# Side-chain swaps in a minibinder against a Comamonadaceae toxin

An arginine on a target loop puts a positive charge beside the site's hydrophobic patch. The target is the cytotoxic translational repressor of a toxin-antitoxin stability system from Comamonadaceae, and the binder was a 65-residue helical minibinder. All structures and binding changes described here were predicted by computation, not observed in experiments.

Target sequence: MAGGFRVVGRTDRFKKDFARLDAQQQQAVLECIRDLALNPIPTVRRYHCVSNKRPKVYSLDVFPNHSYKMTIQIEGSDVTLRRVGTHKSIDGNP

Starting binder: MDEEIEEELRKLSPRNLKRALRIIAVLAELFEDFPGSDDPEARERFLRIIRRLVEDFRREEEERE

Folding the sequences together gives this model.
Amino acid sequence: MAGGFRVVGRTDRFKKDFARLDAQQQQAVLECIRDLALNPIPTVRRYHCVSNKRPKVYSLDVFPNHSYKMTIQIEGSDVTLRRVGTHKSIDGNP
Amino acid sequence: MDEEIEEELRKLSPRNLKRALRIIAVLAELFEDFPGSDDPEARERFLRIIRRLVEDFRREEEERE
């Protein structure tokens, strides 16, 4: 069951990515982070693996129209927020 | 912190209270970096996110029992 994560931090890259977003985008990202704690994560987030190495990296949709993605890295139940941006930017470098 | 949010947090199990507080801390850190975080409308939107988070934890506990 995917979810119920303990968010323990964010990368410096995530902080920069987040700061560059406008107010609406930042609000949506905060809601996306909230949803990581749910068990299961809402299906609208399309939570899925994008790198099965160490650390494992997963992607979530920030908006229902799939225009923005957020990535996380996972070790056990601990989550670090990794990147956020347009789907094109994130898909090219998760 | 909103008085209603604090009341609902007190109803959570110790385990879920700890989880909720950790996530709230991450959200608050990000919100402080948000341009215009002192805007009353932005603060209200933030509090609504926190309220929703706590409600979700409460719902999870009720479904278990």

That arginine, target R10, began in a salt bridge with binder E29. The binder's second helix lay across the hydrophobic patch, and its third ran along target Q27 to L38. Each mutant was made from the running best and compared with it. Swaps always refer to binder positions.

## R19K

With R19K applied to the binder, predicted binding stayed about flat. Binder R19, in the second helix, had hydrogen-bonded to the backbone of target G4 and A37, whereas lysine only grazed G4. Those bonds apparently added little, and the starting design remained the running best.

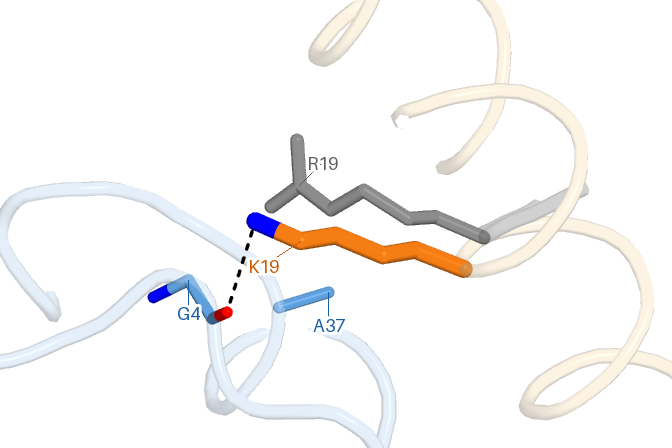
R19K near target G4 and A37, with the old side chain gray, the new one orange and target residues blue. The close-ups each come from a single predicted structure, whose polar contacts are dashed; the text follows the consensus of the predictions, so the two can differ.

## F57L

F57L likely made the binder tighter, and became the running best. In the third helix, phenylalanine had rested against target A37, which the smaller leucine scarcely reached. Binder L30 meanwhile gained contact with target R10. Less bulk may have let the helices settle, although the local contacts did not explain the gain.

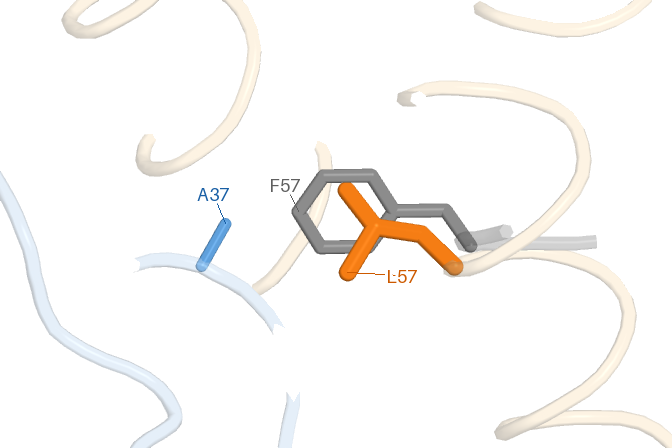
F57L beside target A37.

## L30F and F34Y

Here L30F with F34Y lowered predicted binding, and the pair was dropped. Binder L30 had sat among target R10, F14, F18 and L30, while binder F34, in the following loop, met target Q26. The mutant could not be placed reliably. A ring may have crowded the leucine's hydrophobic niche, but the swaps were not separated.

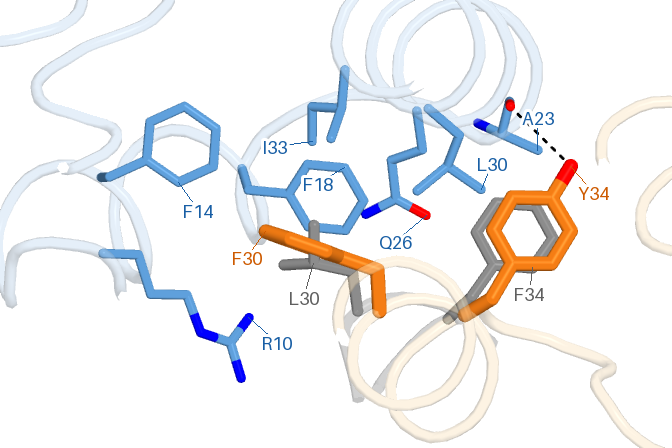
L30F and F34Y among target R10, F14, F18, A23, Q26, L30 and I33.

## E29F

The model indicated greatly impaired binding for E29F, which was discarded. The second-helix glutamate had lain against target R10 and paired with its charge. Phenylalanine cannot form that salt bridge, a plausible reason why no dependable binding arrangement emerged.

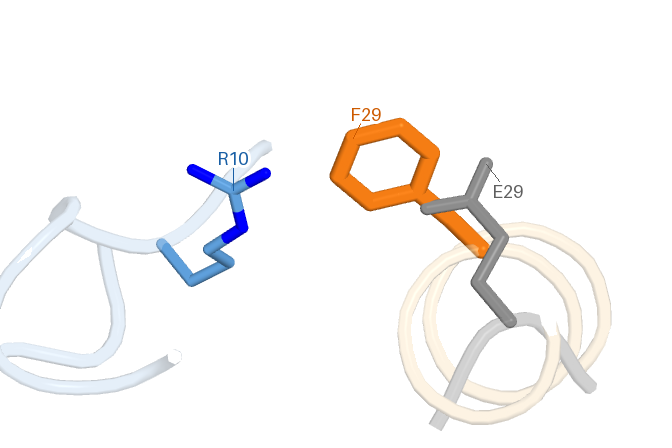
E29F beside target R10.

## I23W and D56W

Under the I23W and D56W variant, the modelled interaction was strongly disfavoured. Binder I23, in the second helix, had fitted against target V7 and A37, and binder D56, in the third, against target L38. With the tryptophans, the binder's position became uncertain. Either large ring could have obstructed the fit, and neither was kept.

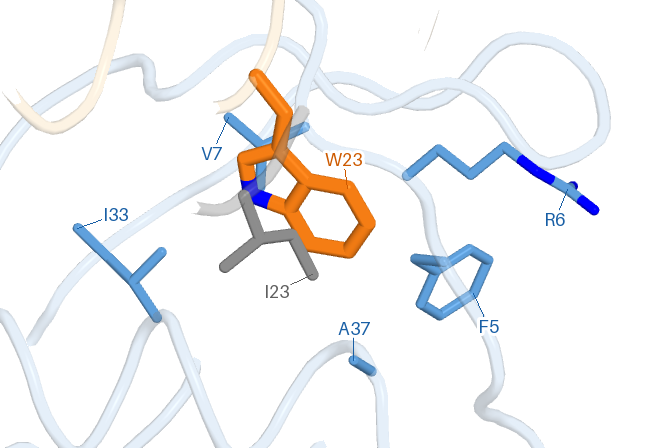
I23W among target F5, R6, V7, I33 and A37.

## E29Y and R52Q

When E29Y and R52Q were applied, predicted binding fell sharply, and both were set aside. Tyrosine removed the acid facing target R10, while glutamine removed a third-helix positive charge next to target R34. No trustworthy complex resulted. Given E29F, the lost salt bridge was the likelier cause, though this pair could not establish it.

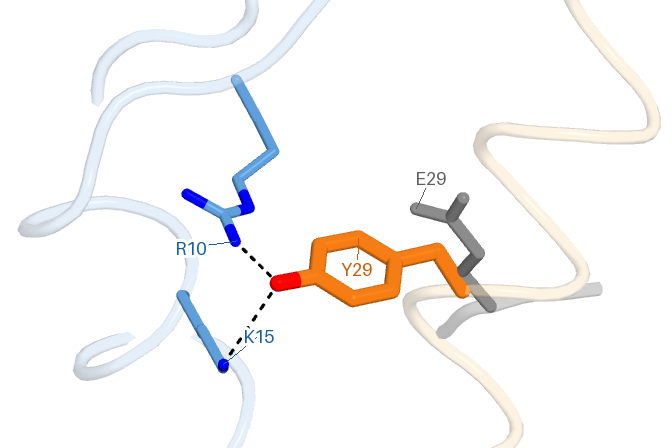
E29Y near target R10 and K15.

## E60R

E60R likely gave a tighter binder and was carried forward. Late in the third helix, glutamate had hydrogen-bonded to the backbone of target N39. Arginine bonded to the backbone of both N39 and P40 and leaned on target L38, while binder R64 also reached N39. A long hydrogen-bond donor seemed well suited to this loop's backbone carbonyls.

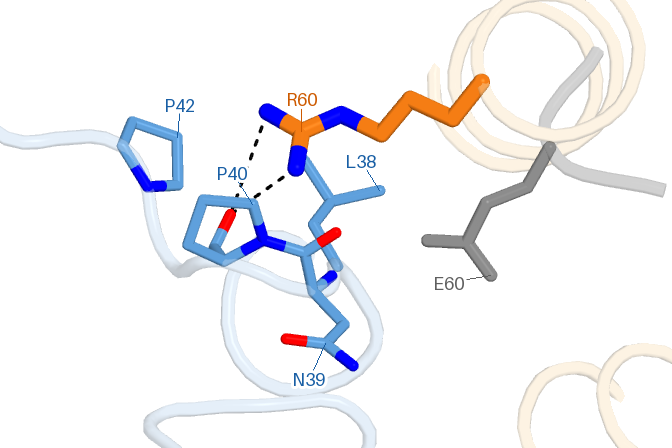
E60R with target L38, N39, P40 and P42.

## V26M and D33M

Here V26M with D33M raised predicted binding greatly, giving a new running best. Both lay in the second helix. Valine had reached only target V7, but methionine extended to G9, R10 and L81 as well. Aspartate had merely brushed target R10, whereas its replacement lay against K15, F18 and A19. Flexible nonpolar chains probably filled unused space, although their separate shares were unknown.

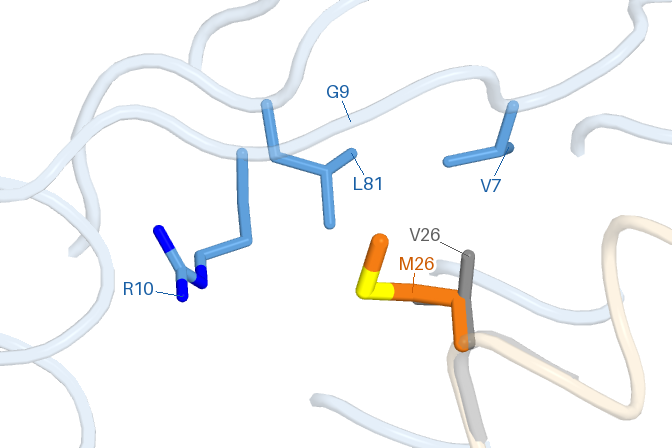
V26M with target V7, G9, R10 and L81.

## D56F

The model returned severely impaired binding for D56F, and aspartate was retained. Phenylalanine kept the contact with target L38 and removed a like charge near target D35. However, binder R19, I23 and R52 lost contacts with target G4, I33 and R34, respectively. The ring may have disturbed the seating of both helices.

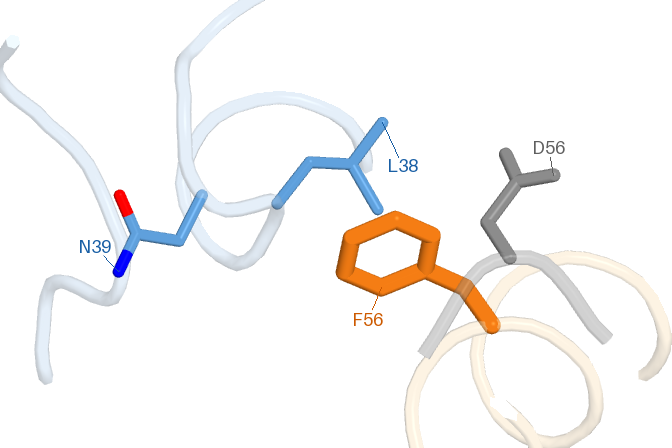
D56F near target L38 and N39.

## F34S

Under F34S, the predicted interaction was essentially unaffected, and the running best stood. The loop phenylalanine had covered target F18, Q26 and L30, while serine only skimmed Q26. Binder R22 gained contact with target V8. Despite its broad footprint, the ring appeared dispensable.

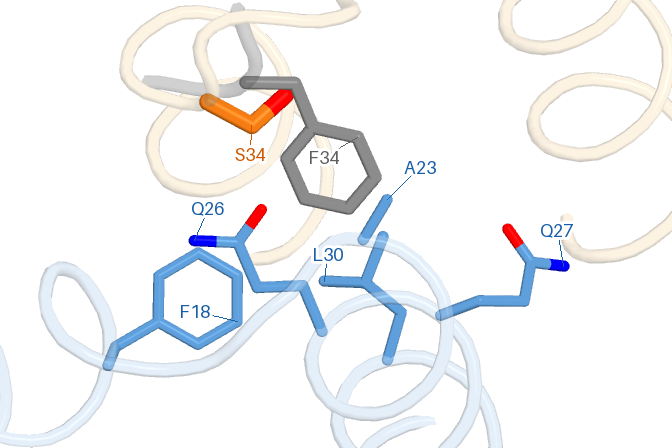
F34S with target F18, A23, Q26, Q27 and L30.

## L57I

With L57I applied, computed binding dropped steeply, so leucine stayed. It had by then settled against target A37 and L38, but isoleucine held no lasting target contact, and binder I23 lost target I33. Branching closer to the backbone may have suited this helical position poorly, even at the same side-chain size.

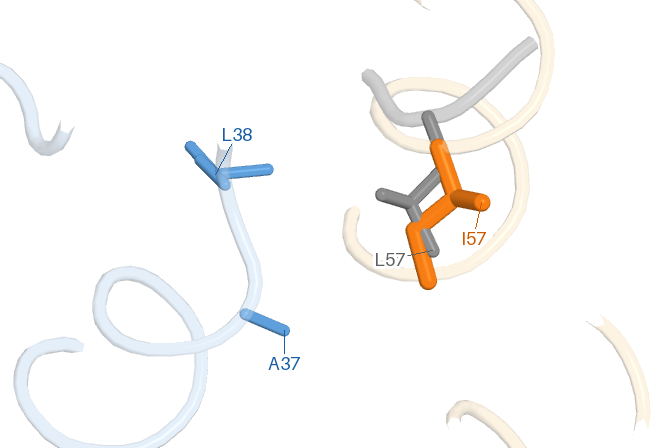
L57I near target A37 and L38.

## R19K and L27A

R19K with L27A likely made the binder far looser, and was not adopted. Lysine bonded to the backbone of target A37 where arginine had held G4. Alanine, in the middle of the second helix, kept target L30 but lost I33. The binder shifted, and its I23 left target V7, I33 and A37. Because R19K had earlier been neutral, the shortened leucine was the stronger suspect.

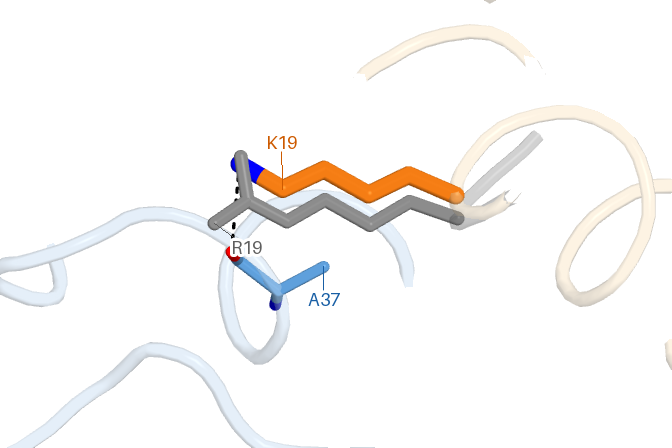
R19K near target A37, with the old binder laid onto the new pose.

## L27W and R60N

Here L27W with R60N lowered predicted binding markedly, and both were rejected. Tryptophan exchanged target I33 for R34 and hydrogen-bonded to the backbone of target L30. Asparagine kept the bond to target N39 but lost L38 and P40. Binder I23 and L30 also lost hydrophobic contacts. Crowding at 27, shorter reach at 60, or both could have been responsible.

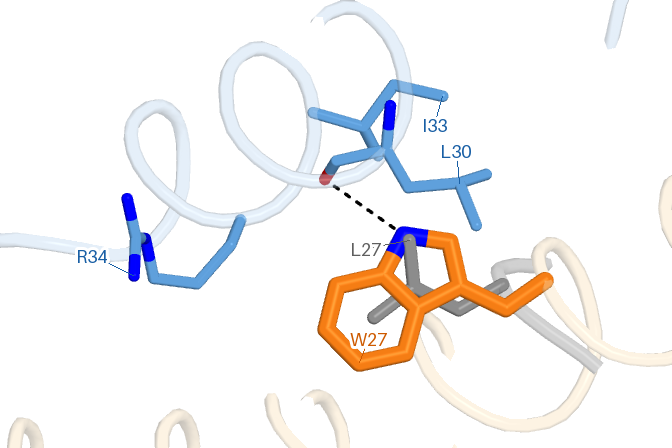
L27W with target L30, I33 and R34.

## P35K and R52S

The model gave improved binding for P35K with R52S, and the pair entered the running best. The loop proline had hardly met target Q26. Lysine stretched along target L21 to A23 and Q26, bonding to the backbone of A19 and L21, while its own backbone bonded to Q26. Serine replaced a like-charge encounter with target R34 by hydrogen bonds, and binder R22 gained bonds to the backbone of target V7 and V8. Capping a target helix end and relieving repulsion were both plausible contributors.

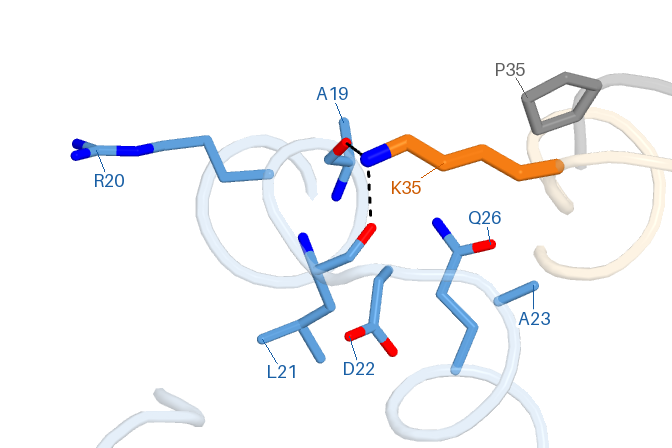
P35K with target A19, R20, L21, D22, A23 and Q26.

## M26F and M33H

Under M26F and M33H, the modelled interaction was heavily disfavoured, and the methionines stayed. Phenylalanine kept target V7, G9 and L81 but traded R10 for I33. Histidine lost target K15 and only brushed R10 and F18. Binder L30 also lost target F14. Rigid rings may have followed this surface less well, though neither swap was tested alone.

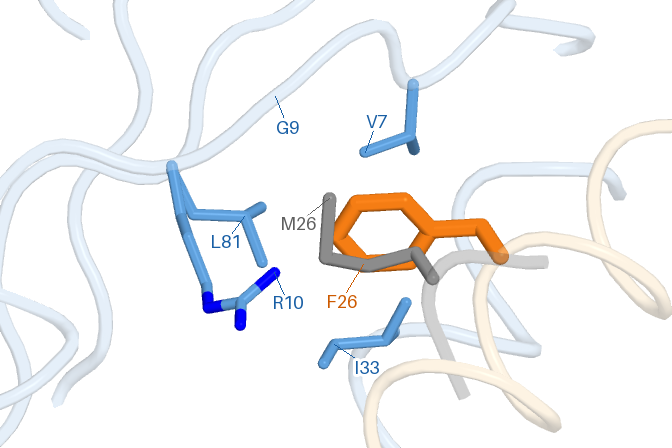
M26F with target V7, G9, R10, I33 and L81.

## L27Q and M33D

When L27Q and M33D were applied, predicted binding went down, and neither was kept. Glutamine bonded to the backbone of target L30 but lost I33. Aspartate still met target F18 and formed a salt bridge with R10, but gave up K15. Binder R22 lost its backbone bonds to target V7 and V8. The new polar contacts apparently did not repay these losses.

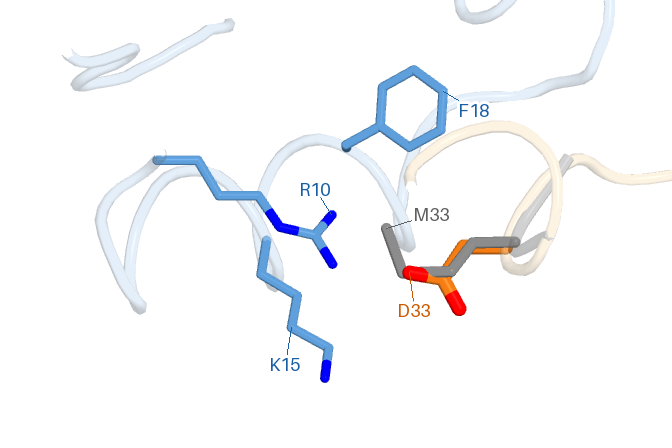
M33D near target R10, K15 and F18.

## R45K

R45K likely loosened the binder, so arginine remained. Both side chains rested against target Q27 from the third helix, and the local contact therefore offered no explanation. The losses lay in the binder's loop, where F34 left target A23 and K35 left target D22 and A23.

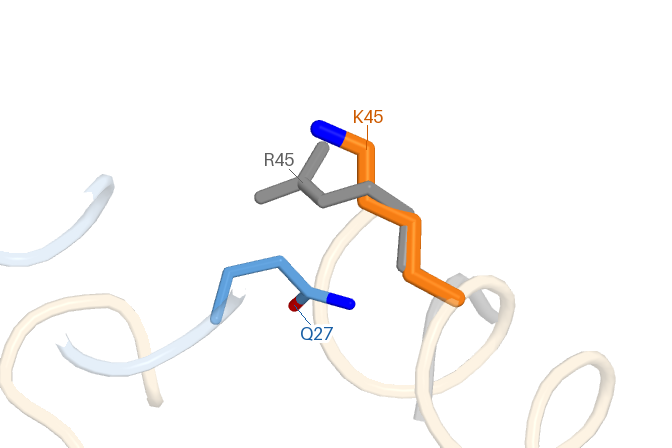
R45K beside target Q27.

## I23V and E65Q

Here I23V with E65Q raised predicted binding, and the mutant became the running best. Valine retained isoleucine's contacts with target V7, I33 and A37. Neither glutamate nor glutamine at the binder's C-terminus engaged the target consistently. The contacts thus left the gain unexplained, and neither swap could be credited alone.

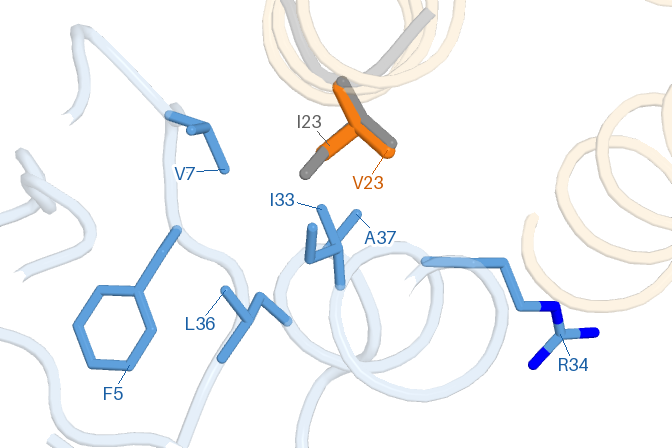
I23V among target F5, V7, I33, R34, L36 and A37.

## F34S and R45K

The model showed roughly unaltered binding for F34S with R45K, leaving the running best in place. Serine gave up target A23, Q26, Q27 and L30 and met F18, while lysine kept target Q27. Binder F31 gained target L30, perhaps compensating, although binder K35 lost some of its hold. The earlier cost of R45K appeared to depend on its surroundings.

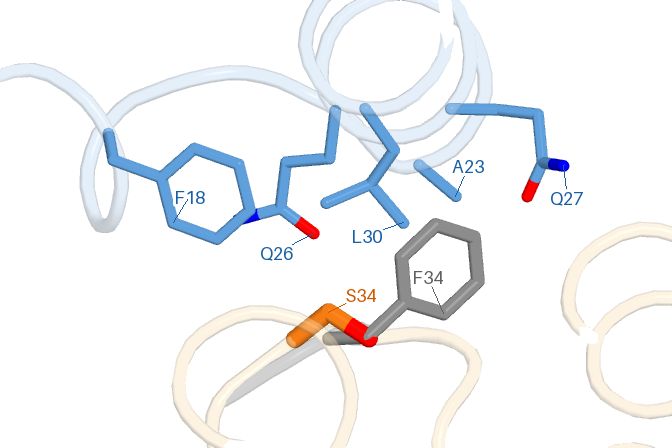
F34S near target F18, A23, Q26, Q27 and L30.

## What the predictions favoured for this target

The overall best carried I23V, V26M, D33M, P35K, R52S, F57L, E60R and E65Q. Its interface was modelled with confidence, and it was predicted to bind far better than the starting design.

Final binder: MDEEIEEELRKLSPRNLKRALRVIAMLAELFEMFKGSDDPEARERFLRIIRSLVEDLRRREEERQ

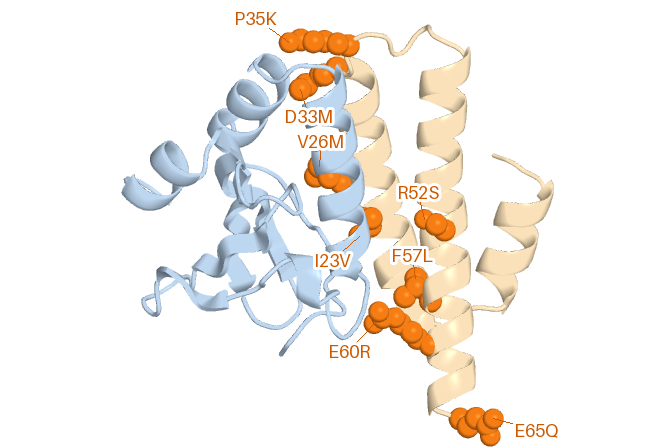
The final complex, with the target pale blue, the binder pale orange and side chains that differ from the start as orange spheres.

The predictions favoured an aliphatic face on the binder's second helix: valine at 23 against target V7, I33 and A37, leucine at 27 against target L30 and I33, and leucine at 30 against target F14, F18 and L30. Flexible methionines at 26 and 33 extended that face toward target L81 and K15.

Around this core, the predictions favoured glutamate at 29 opposite target R10, and long basic side chains at 35 and 60 to reach the target backbone near A19 and N39. Serine at 52 and aspartate at 56 complemented target R34, and leucine at 57 suited target L38. Position 19 tolerated lysine and position 34 serine, while arginine was the safer choice at 45.

The changes to avoid were an aromatic residue at 29 or 56 and isoleucine at 57. Mutants with rings at 23, 26, 27, 30 or 33, or with a small or polar residue at 27, were also predicted to bind less well, although each carried a second swap.